# A Two-Part Interface on a DUF2007 Domain-Containing Protein

The target is a DUF2007 domain-containing protein, and the binder is a 94-residue minibinder.

Target sequence: MERKAILLRNSSEESKEAENILKEFNIDYAQLFSTSEGRLPSIISPDSAYAYEGIEGVRLFARGANKTK

Starting design: SIVFETPDARAEVQPLRDESEDSALYRMNLRVKVGGKTIERTFRVRLRRENGRVRATIRDENGNEIQSLQFSGSRRDVLQKVFEYLIEYVRQLQ

Computed backbone of the complex, before any changes:
């Protein structure tokens, strides 16, 4: 069974845009509001240890995930 | 020990040993509420600092690697994200 990607987010505009990007690319994900002081938004991929941080990381993840479908 | 907590989950993190100046091993004891029941799991998390980032390698009680993660930030920031990941990991197993 394939595990979902996880969006770690807060209430920032960057996090809202990250969610919009994942929905636009029809990516199956779960989201969690994070209290980490580290960089947010962040994506945790079940298939990679790559650091998908910030909106640029979310865009990279979404485009890569869409290509490998 | 460090404690992370949300309304539906709690983890206690105990340092097990320093392996080098850039690597340390931790035990995370996690409790997560899922569908009215409490799921309890123990994980080992190795944090290794690599070129301004922290890589976390997460293993279950049997020693099987379940995920590798990499984030910028402090060891505590990354342990927080590991805690959050593991909540969802446990939820997805149910």
């Amino acid at each position: 069974m394939e595990r979902k990607a996880i969006l770690l987010r807060n209430s920032s505009e960057e996090s809202k845009e990250a969610e919009n990007i994942l929905k636009e690319f029809n990516i199956d994900y779960a989201q969690l509001f994070s209290t980490s002081e580290g960089r947010l938004p962040s994506i945790i991929s079940p298939d990679s240890a790559y650091a998908y941080e910030g909106i640029e990381g979310v865009r990279l993840f979404a485009r890569g995930a869409n290509k490998t479908k | 020990s460090i404690v992370f907590e949300t309304p539906d989950a709690r983890a206690e993190v105990q340092p097990l040993r320093d392996e080098s100046e850039d690597s340390a091993l931790y035990r995370m004891n996690l409790r997560v509420k899922v569908g009215g029941k409490t799921i309890e799991r123990t994980f080992r998390v190795r944090l290794r600092r690599e070129n301004g980032r922290v890589r976390a390698t997460i293993r279950d009680e049997n020693g099987n690697e379940i995920q590798s993660l990499q984030f910028s930030g402090s060891r505590r920031d990354v342990l927080q994200k590991v805690f959050e990941y593991l909540i969802e990991y446990v939820r997805q197993l149910q």

The starting design touches the target mainly through strand 6 and helix 1. From the strand, binder Leu69 and Phe71 pack on target Ile44, while Gln67 and Ser72 form hydrogen bonds near target Ser45 and Glu53. From the helix, Asp77, Gln80, Lys81 and Glu84 meet the target's Ser34–Arg39 loop, and Tyr85 and Glu88 lie over Ile6. Lys81 also forms a salt bridge with target Glu53.

All structures and outcomes here are computed estimates; none has been measured. Each trial is compared with the reference, the best design so far, which at first is the starting design.

## Trial 1: Q70I

This substitution replaces a polar side chain on strand 6 with a branched, nonpolar one. By the score it is level with the reference, which stays unchanged. Gln70 packs on target Ala51; Ile70 makes only light contact with Ala49, Tyr50 and Ala51. Phe71 gains packing on Ala51, but Arg53 loses its own, and the backbone hydrogen bond from Ile66 to target Arg3 disappears. These gains and losses may roughly cancel.

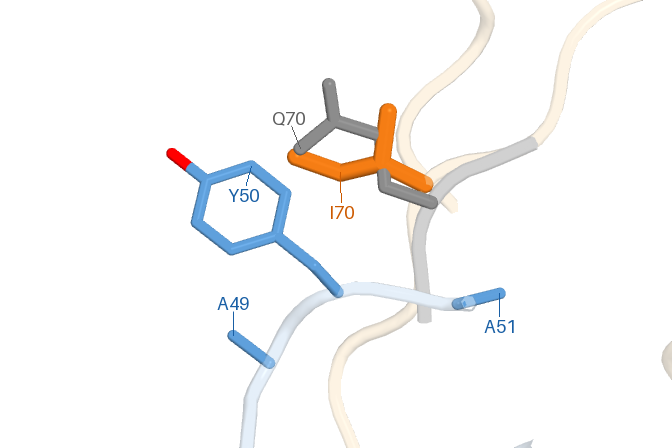
Q70I beside target Ala49, Tyr50 and Ala51, with the old side chain in gray, the new one in orange and the target in blue. Each close-up shows one of several predicted models, with close polar atoms joined by dashes; some don't hold up in repeat predictions, and the text doesn't count them.

## Trial 2: Q80I

Here the substitution is on helix 1, facing the target's Thr35–Ser36 loop. It is superior by the score, and Ile80 is carried forward in the new reference. Gln80 hydrogen-bonds to Thr35 and packs on Ser36; Ile80 gives up the hydrogen bond and keeps the packing. Presumably a bulky nonpolar side chain suits this spot better than a polar one.

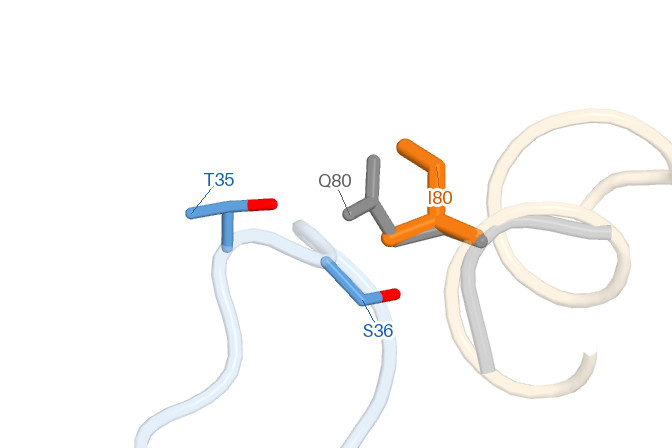
Q80I beside target Thr35 and Ser36.

## Trial 3: Q70N

Position 70 is tested again, now with a shorter polar side chain. The result is a tie by the score, so the reference keeps Gln70. In the reference, residue 70 shares a backbone-to-backbone hydrogen bond with target Ala49. With Asn70 that bond is gone, leaving slight contact with Ala49 and Ala51. The side chain here probably matters little, since the prediction tolerates both a shorter polar group and a nonpolar one.

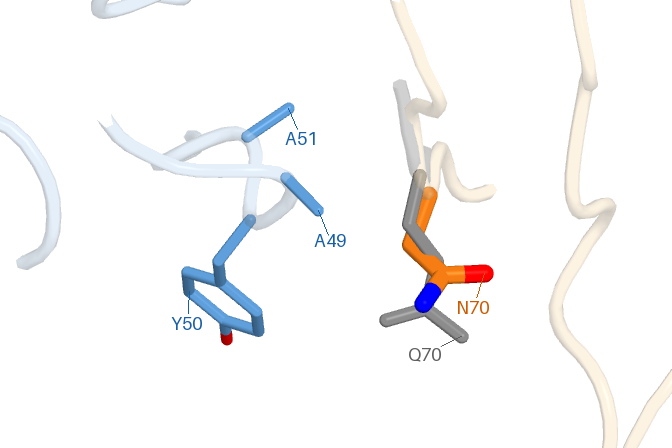
Q70N beside target Ala49, Tyr50 and Ala51.

## Trial 4: F71A

This substitution cuts an aromatic ring on strand 6 down to a methyl group. The score barely separates it from the reference, and Phe71 stays. Phe71 packs on target Ser42, Ile44 and Glu53, whereas Ala71 only grazes Ala51 and Glu53. Neighbors make up some contact: Gln67 now packs on Ile44, Gln70 packs on Tyr50, and the Arg55 side chain hydrogen-bonds to the backbone of Ala49. That compensation may explain the tie.

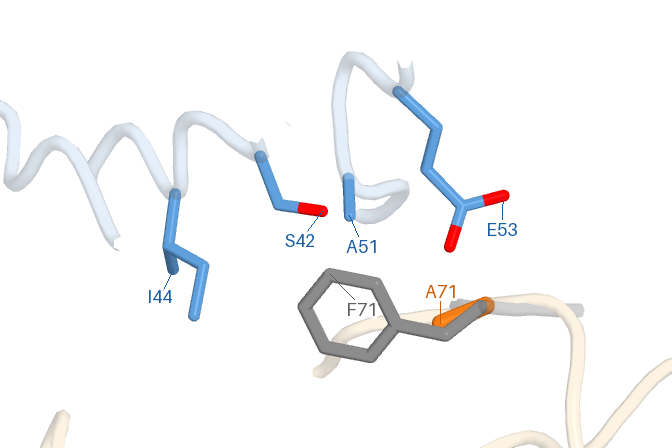
F71A beside target Ser42, Ile44, Ala51 and Glu53.

## Trial 5: D77K

At the start of the helix contact, a short acidic residue becomes a long basic one. This is far inferior by the score, and Asp77 is retained. In the reference, the backbone of Asp77 hydrogen-bonds to target Ser36, and the residue packs on Glu37 and Gly38. The model cannot place Lys77 reliably, so its contacts cannot be read. Size is a plausible problem: lysine is much longer than aspartate. Charge is a poor explanation, because lysine should attract nearby Glu37.

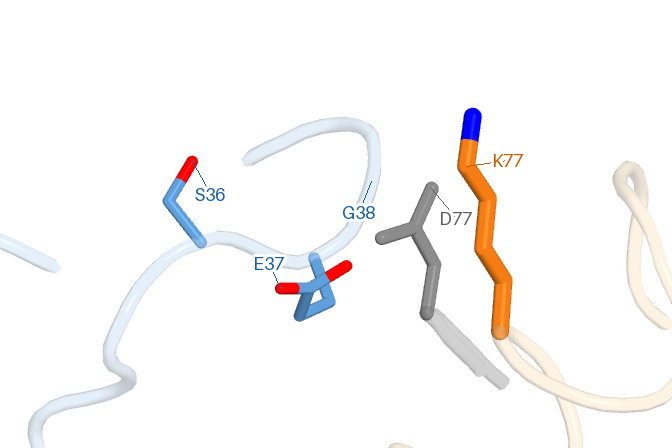
D77K beside target Ser36, Glu37 and Gly38.

## Trial 6: I80A

The isoleucine introduced in Trial 2 is trimmed to alanine. By the score the variant is far inferior, so Ile80 remains. Ile80 packs on target Ser36, which Ala80 scarcely reaches. Nearby, Asp77 loses its backbone hydrogen bond to Ser36 and its packing on Gly38, and Lys81 loses its hydrogen bond to Ser42. Alanine is nonpolar too, so the likely lesson is that position 80 needs bulk as well as a nonpolar surface.

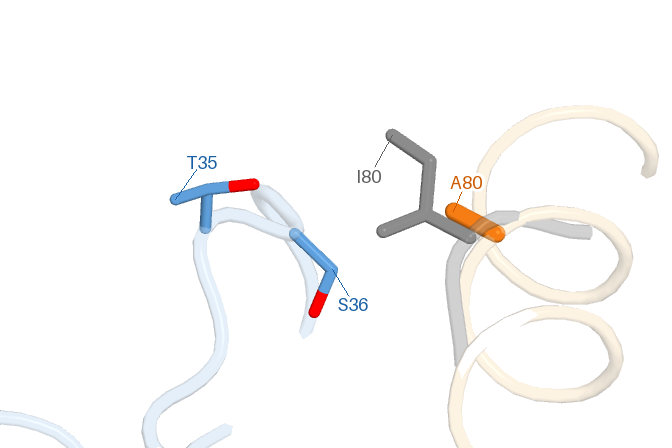
I80A beside target Thr35 and Ser36.

## Trial 7: E84R

In the middle of the helix, this substitution swaps a negative charge for a positive one. It ranks far inferior by the score and is not kept. Glu84 is richly connected: its side chain hydrogen-bonds to target Ser34 and Thr35, including the Thr35 backbone, and it packs on Ser34. No trustworthy position is predicted for Arg84. Losing glutamate's negative charge is a likely cause.

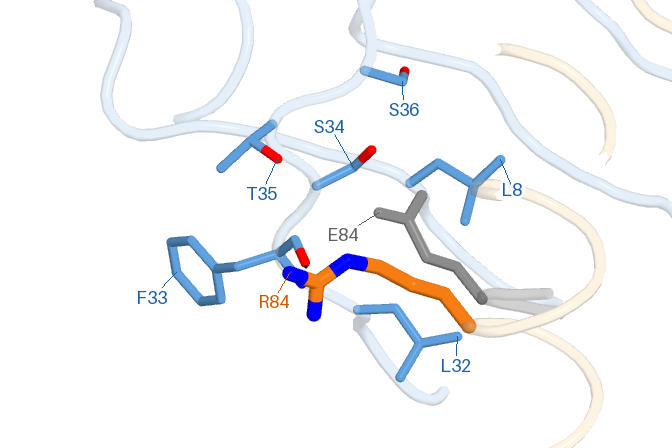
E84R beside target Leu8, Leu32, Phe33, Ser34, Thr35 and Ser36.

## Trial 8: Q67L

A polar strand 6 residue near the target's Ser45 becomes nonpolar. The variant is inferior by the score, and Gln67 stays in the reference. The Gln67 side chain hydrogen-bonds to the backbone of Ser45; Leu67 packs on Ile44 instead. Leu69 gains packing on Ser48, Ala49 and Tyr50, yet the salt bridge between binder Arg53 and target Glu53 is lost, as are Phe71's packing on Glu53 and Asp77's backbone hydrogen bond to Ser36. Extra nonpolar contact probably does not repay the lost polar ones.

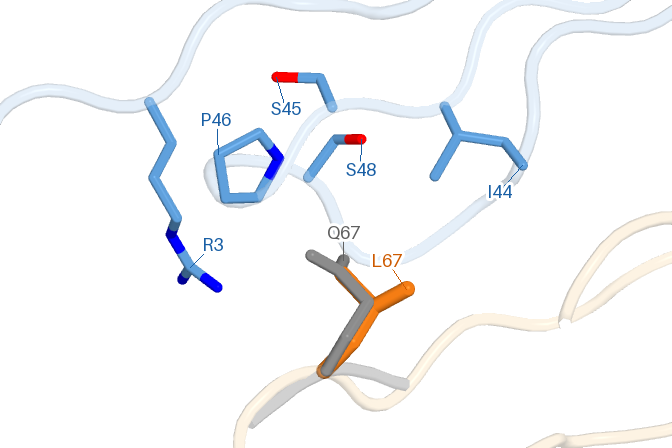
Q67L beside target Arg3, Ile44, Ser45, Pro46 and Ser48.

## Trial 9: E84I

Position 84 now receives a nonpolar side chain. The outcome is far inferior by the score, and Glu84 is kept. Isoleucine's side chain cannot form the hydrogen bonds that Glu84 makes with Ser34 and Thr35, which probably accounts for much of the loss. The model gives no dependable placement for Ile84, so any replacement contacts remain unknown.

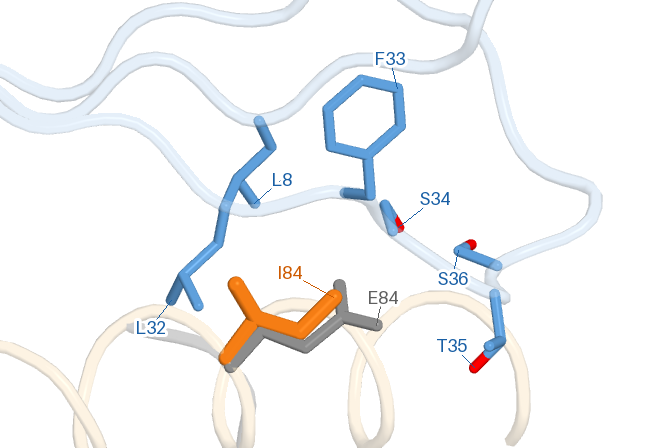
E84I, laid onto the earlier design's pose, beside target Leu8, Leu32, Phe33, Ser34, Thr35 and Ser36.

## Trial 10: D77E and R91F

Two helix substitutions are made together: one lengthens an acidic side chain, the other replaces a basic residue with an aromatic one. The pair is far inferior by the score, so neither is carried forward. Asp77 holds its contacts with Ser36, Glu37 and Gly38 in the reference, while Arg91 only brushes Leu32. Neither new residue is placed with confidence. Glu77 keeps the negative charge, so its extra length may be at fault, but Phe91 could also contribute.

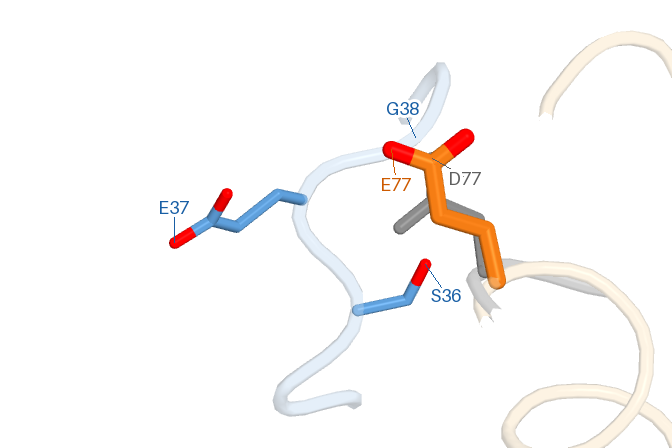
D77E beside target Ser36, Glu37 and Gly38.

## Trial 11: K81E and R91E

This trial turns two basic helix residues acidic. Together they are far inferior by the score, and both original residues remain. Lys81 is a hub: it packs on target Leu8 and Ser36, hydrogen-bonds through its side chain to Ser42 and the Arg39 backbone, and forms a salt bridge with Glu53. Glu81 would place like charges near each other, a probable penalty. Arg91 has only slight contact with Leu32, but its share of the result cannot be separated.

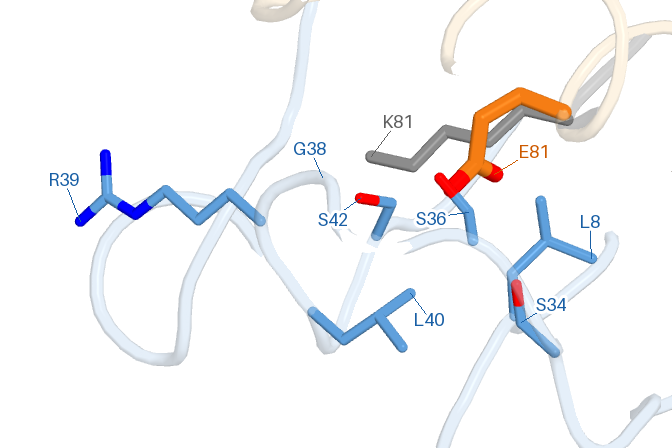
K81E, laid onto the earlier design's pose, beside target Leu8, Ser34, Ser36, Gly38, Arg39, Leu40 and Ser42.

## Trial 12: E88M and R91V

Two charged residues late in the helix become nonpolar. The score puts the pair level with the reference, which does not change. Glu88 packs on target Ile6 and Ala30; Met88 packs on Ile6 and Leu32. Val91 has no lasting contact. Glu84 gains packing on Leu32, but Gln92 loses both its packing on Lys4 and its side-chain hydrogen bond to the Lys4 backbone, and Gln70 loses its backbone bond to Ala49. Nonpolar gains may be offset by polar losses.

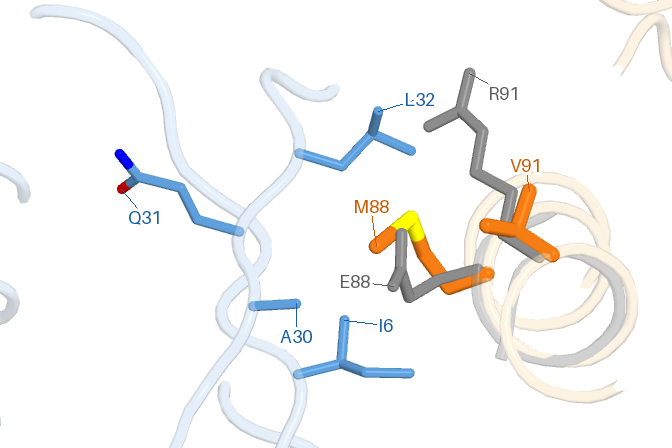
E88M and R91V beside target Ile6, Ala30, Gln31 and Leu32.

## Trial 13: E84R and Q92R

Arginine returns at position 84, this time with a second arginine near the helix end. The pair is far inferior by the score and is set aside. Neither arginine is confidently placed, so the fate of Glu84's bonds to Ser34 and Thr35, and of Gln92's contacts with Lys4, is unclear. E84R did just as badly alone in Trial 7, which could account for this result; the effect of Q92R stays unknown.

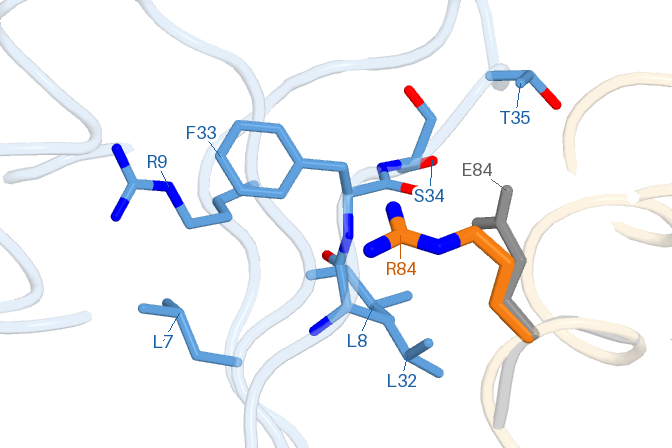
E84R, laid onto the earlier design's pose, beside target Leu7, Leu8, Arg9, Leu32, Phe33, Ser34 and Thr35.

## Trial 14: E84K

Lysine, the other long basic residue, is tried at position 84. It too is far inferior by the score, leaving Glu84 in place. As with arginine, the model settles on no reliable position for the new side chain near Ser34 and Thr35. Lysine can form hydrogen bonds, so that ability alone is apparently not enough; the missing negative charge is again a reasonable suspect.

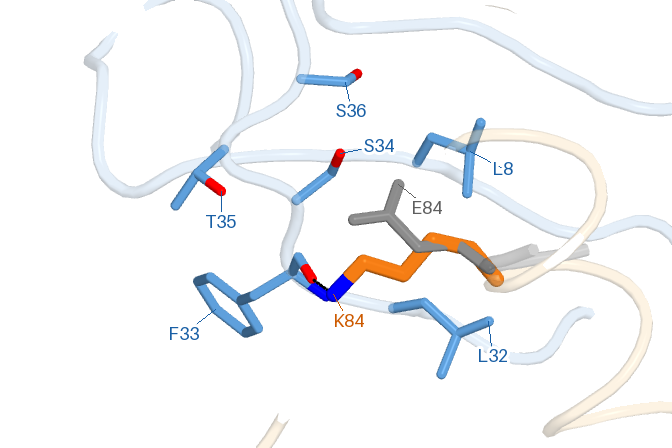
E84K beside target Leu8, Leu32, Phe33, Ser34, Thr35 and Ser36.

## Trial 15: S68R

This strand 6 substitution exchanges a small polar residue for a large basic one. It is superior by the score, so Arg68 joins Ile80 in the reference. The contacts do not explain why: both Ser68 and Arg68 touch target Ser48 and Ala49 only lightly, and Gln70 even loses its backbone hydrogen bond with Ala49.

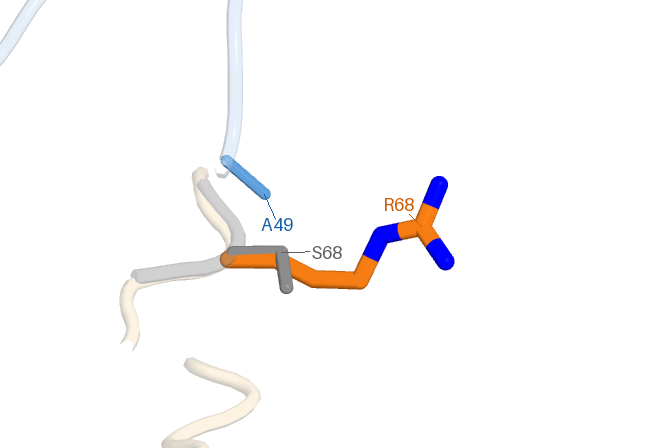
S68R beside target Ala49.

## Trial 16: F71Y

Phe71 gains a hydroxyl group and keeps its aromatic ring. The change is far inferior by the score, and phenylalanine stays. Phe71 packs on Ser42, Ile44 and Glu53, but Tyr71 has no dependable placement. Since alanine was tolerated here in Trial 4, against an earlier reference, the trouble may lie in the added polar group rather than in any strict need for the ring.

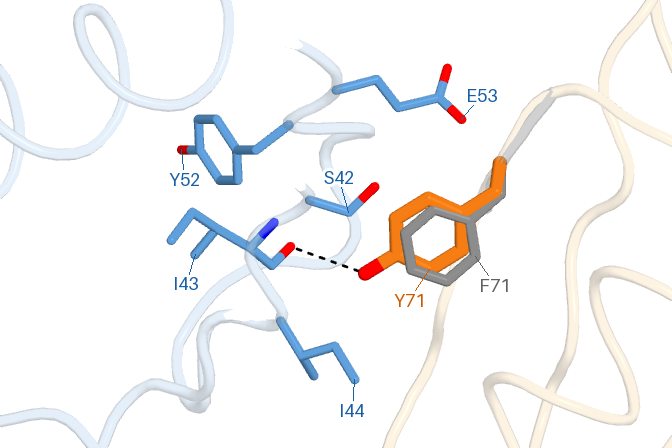
F71Y beside target Ser42, Ile43, Ile44, Tyr52 and Glu53.

## Trial 17: T6Q and Q67K

One substitution lengthens a polar side chain on strand 1; the other gives strand 6 a positive charge. Together they are far superior by the score, and both enter the reference. Thr6 has no lasting contact, whereas the Gln6 side chain hydrogen-bonds to the backbone of target Phe33. Lys67 keeps Gln67's side-chain bond to the Ser45 backbone but drops the one to Ser48. Glu84 gains packing on Leu32, while Tyr85 loses its hydrogen bond to Arg3 and Gln92 its contacts with Lys4. The new Gln6 bond may help, but the two effects were never separated.

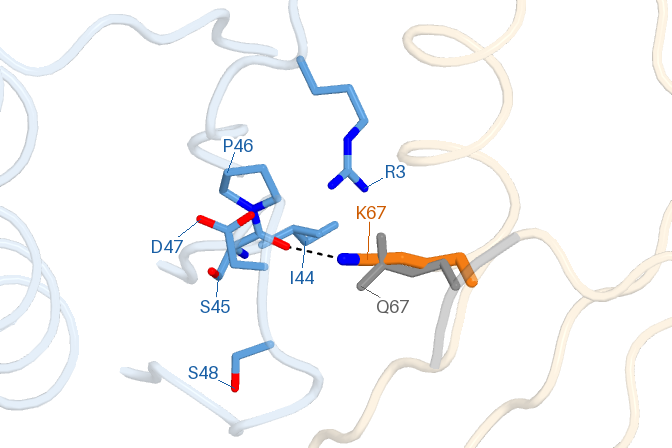
Q67K beside target Arg3, Ile44, Ser45, Pro46, Asp47 and Ser48.

## Trial 18: I80M and E84R

Two neighboring helix positions change at once, with a flexible nonpolar residue at 80 and arginine at 84. The pair is far inferior by the score, and the reference stands. Ile80's packing on Ser36 and Glu84's contacts with Leu32, Ser34 and Thr35 have no confidently predicted replacements. Arginine at 84 fared as poorly alone, so it may be enough to explain the loss; methionine at 80 remains untested by itself.

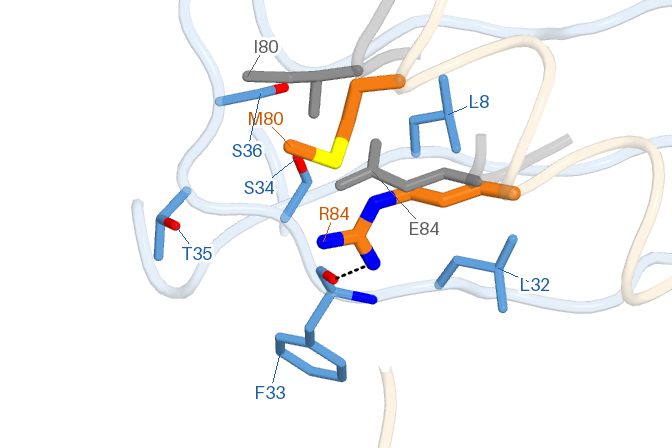
I80M and E84R beside target Leu8, Leu32, Phe33, Ser34, Thr35 and Ser36.

## The best design

The best design is the reference from Trial 17. It carries T6Q, Q67K, S68R and Q80I, and is far superior to the starting design by the score.

Final design: SIVFEQPDARAEVQPLRDESEDSALYRMNLRVKVGGKTIERTFRVRLRRENGRVRATIRDENGNEIKRLQFSGSRRDVLIKVFEYLIEYVRQLQ

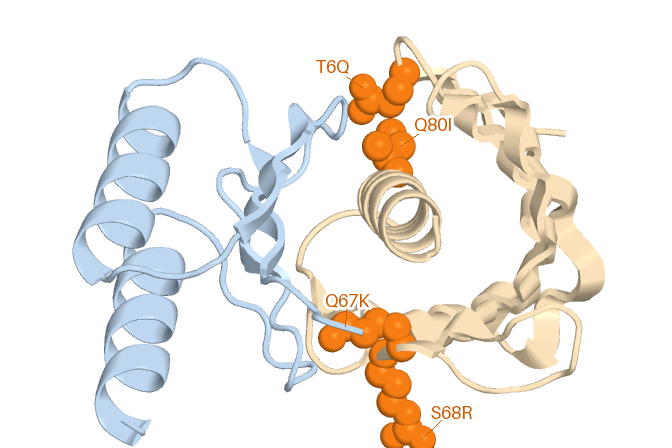
The whole final complex, with the target in pale blue, the binder in pale orange and the side chains that differ from the start as orange spheres.

## What this target wants from a binder

The predictions favor a helix set against the Ser34–Arg39 loop and a strand beside Ile44–Glu53. On the helix, position 84 calls for glutamate: arginine, lysine and isoleucine each fail there alone. Position 80 favors a bulky nonpolar side chain, with isoleucine ahead of both glutamine and alanine. Position 77 favors aspartate; lysine does badly, and glutamate did too, though only alongside another change. Lys81 looks valuable for its links to Arg39, Ser42 and Glu53, but its acidic replacement was also tested only in a pair.

On the strand, position 67 favors a polar side chain that can reach the Ser45 backbone, and leucine is a poorer choice. Position 71 accepts phenylalanine or alanine but not tyrosine, while position 70 is forgiving. Arginine at 68 helps for reasons the contacts do not show. Glutamine at 6 and lysine at 67 are favored as a pair, with their separate shares unknown.

Above all, the predictions advise against disturbing the polar network around Ser34–Ser36, or giving up hydrogen bonds merely to add nonpolar contact.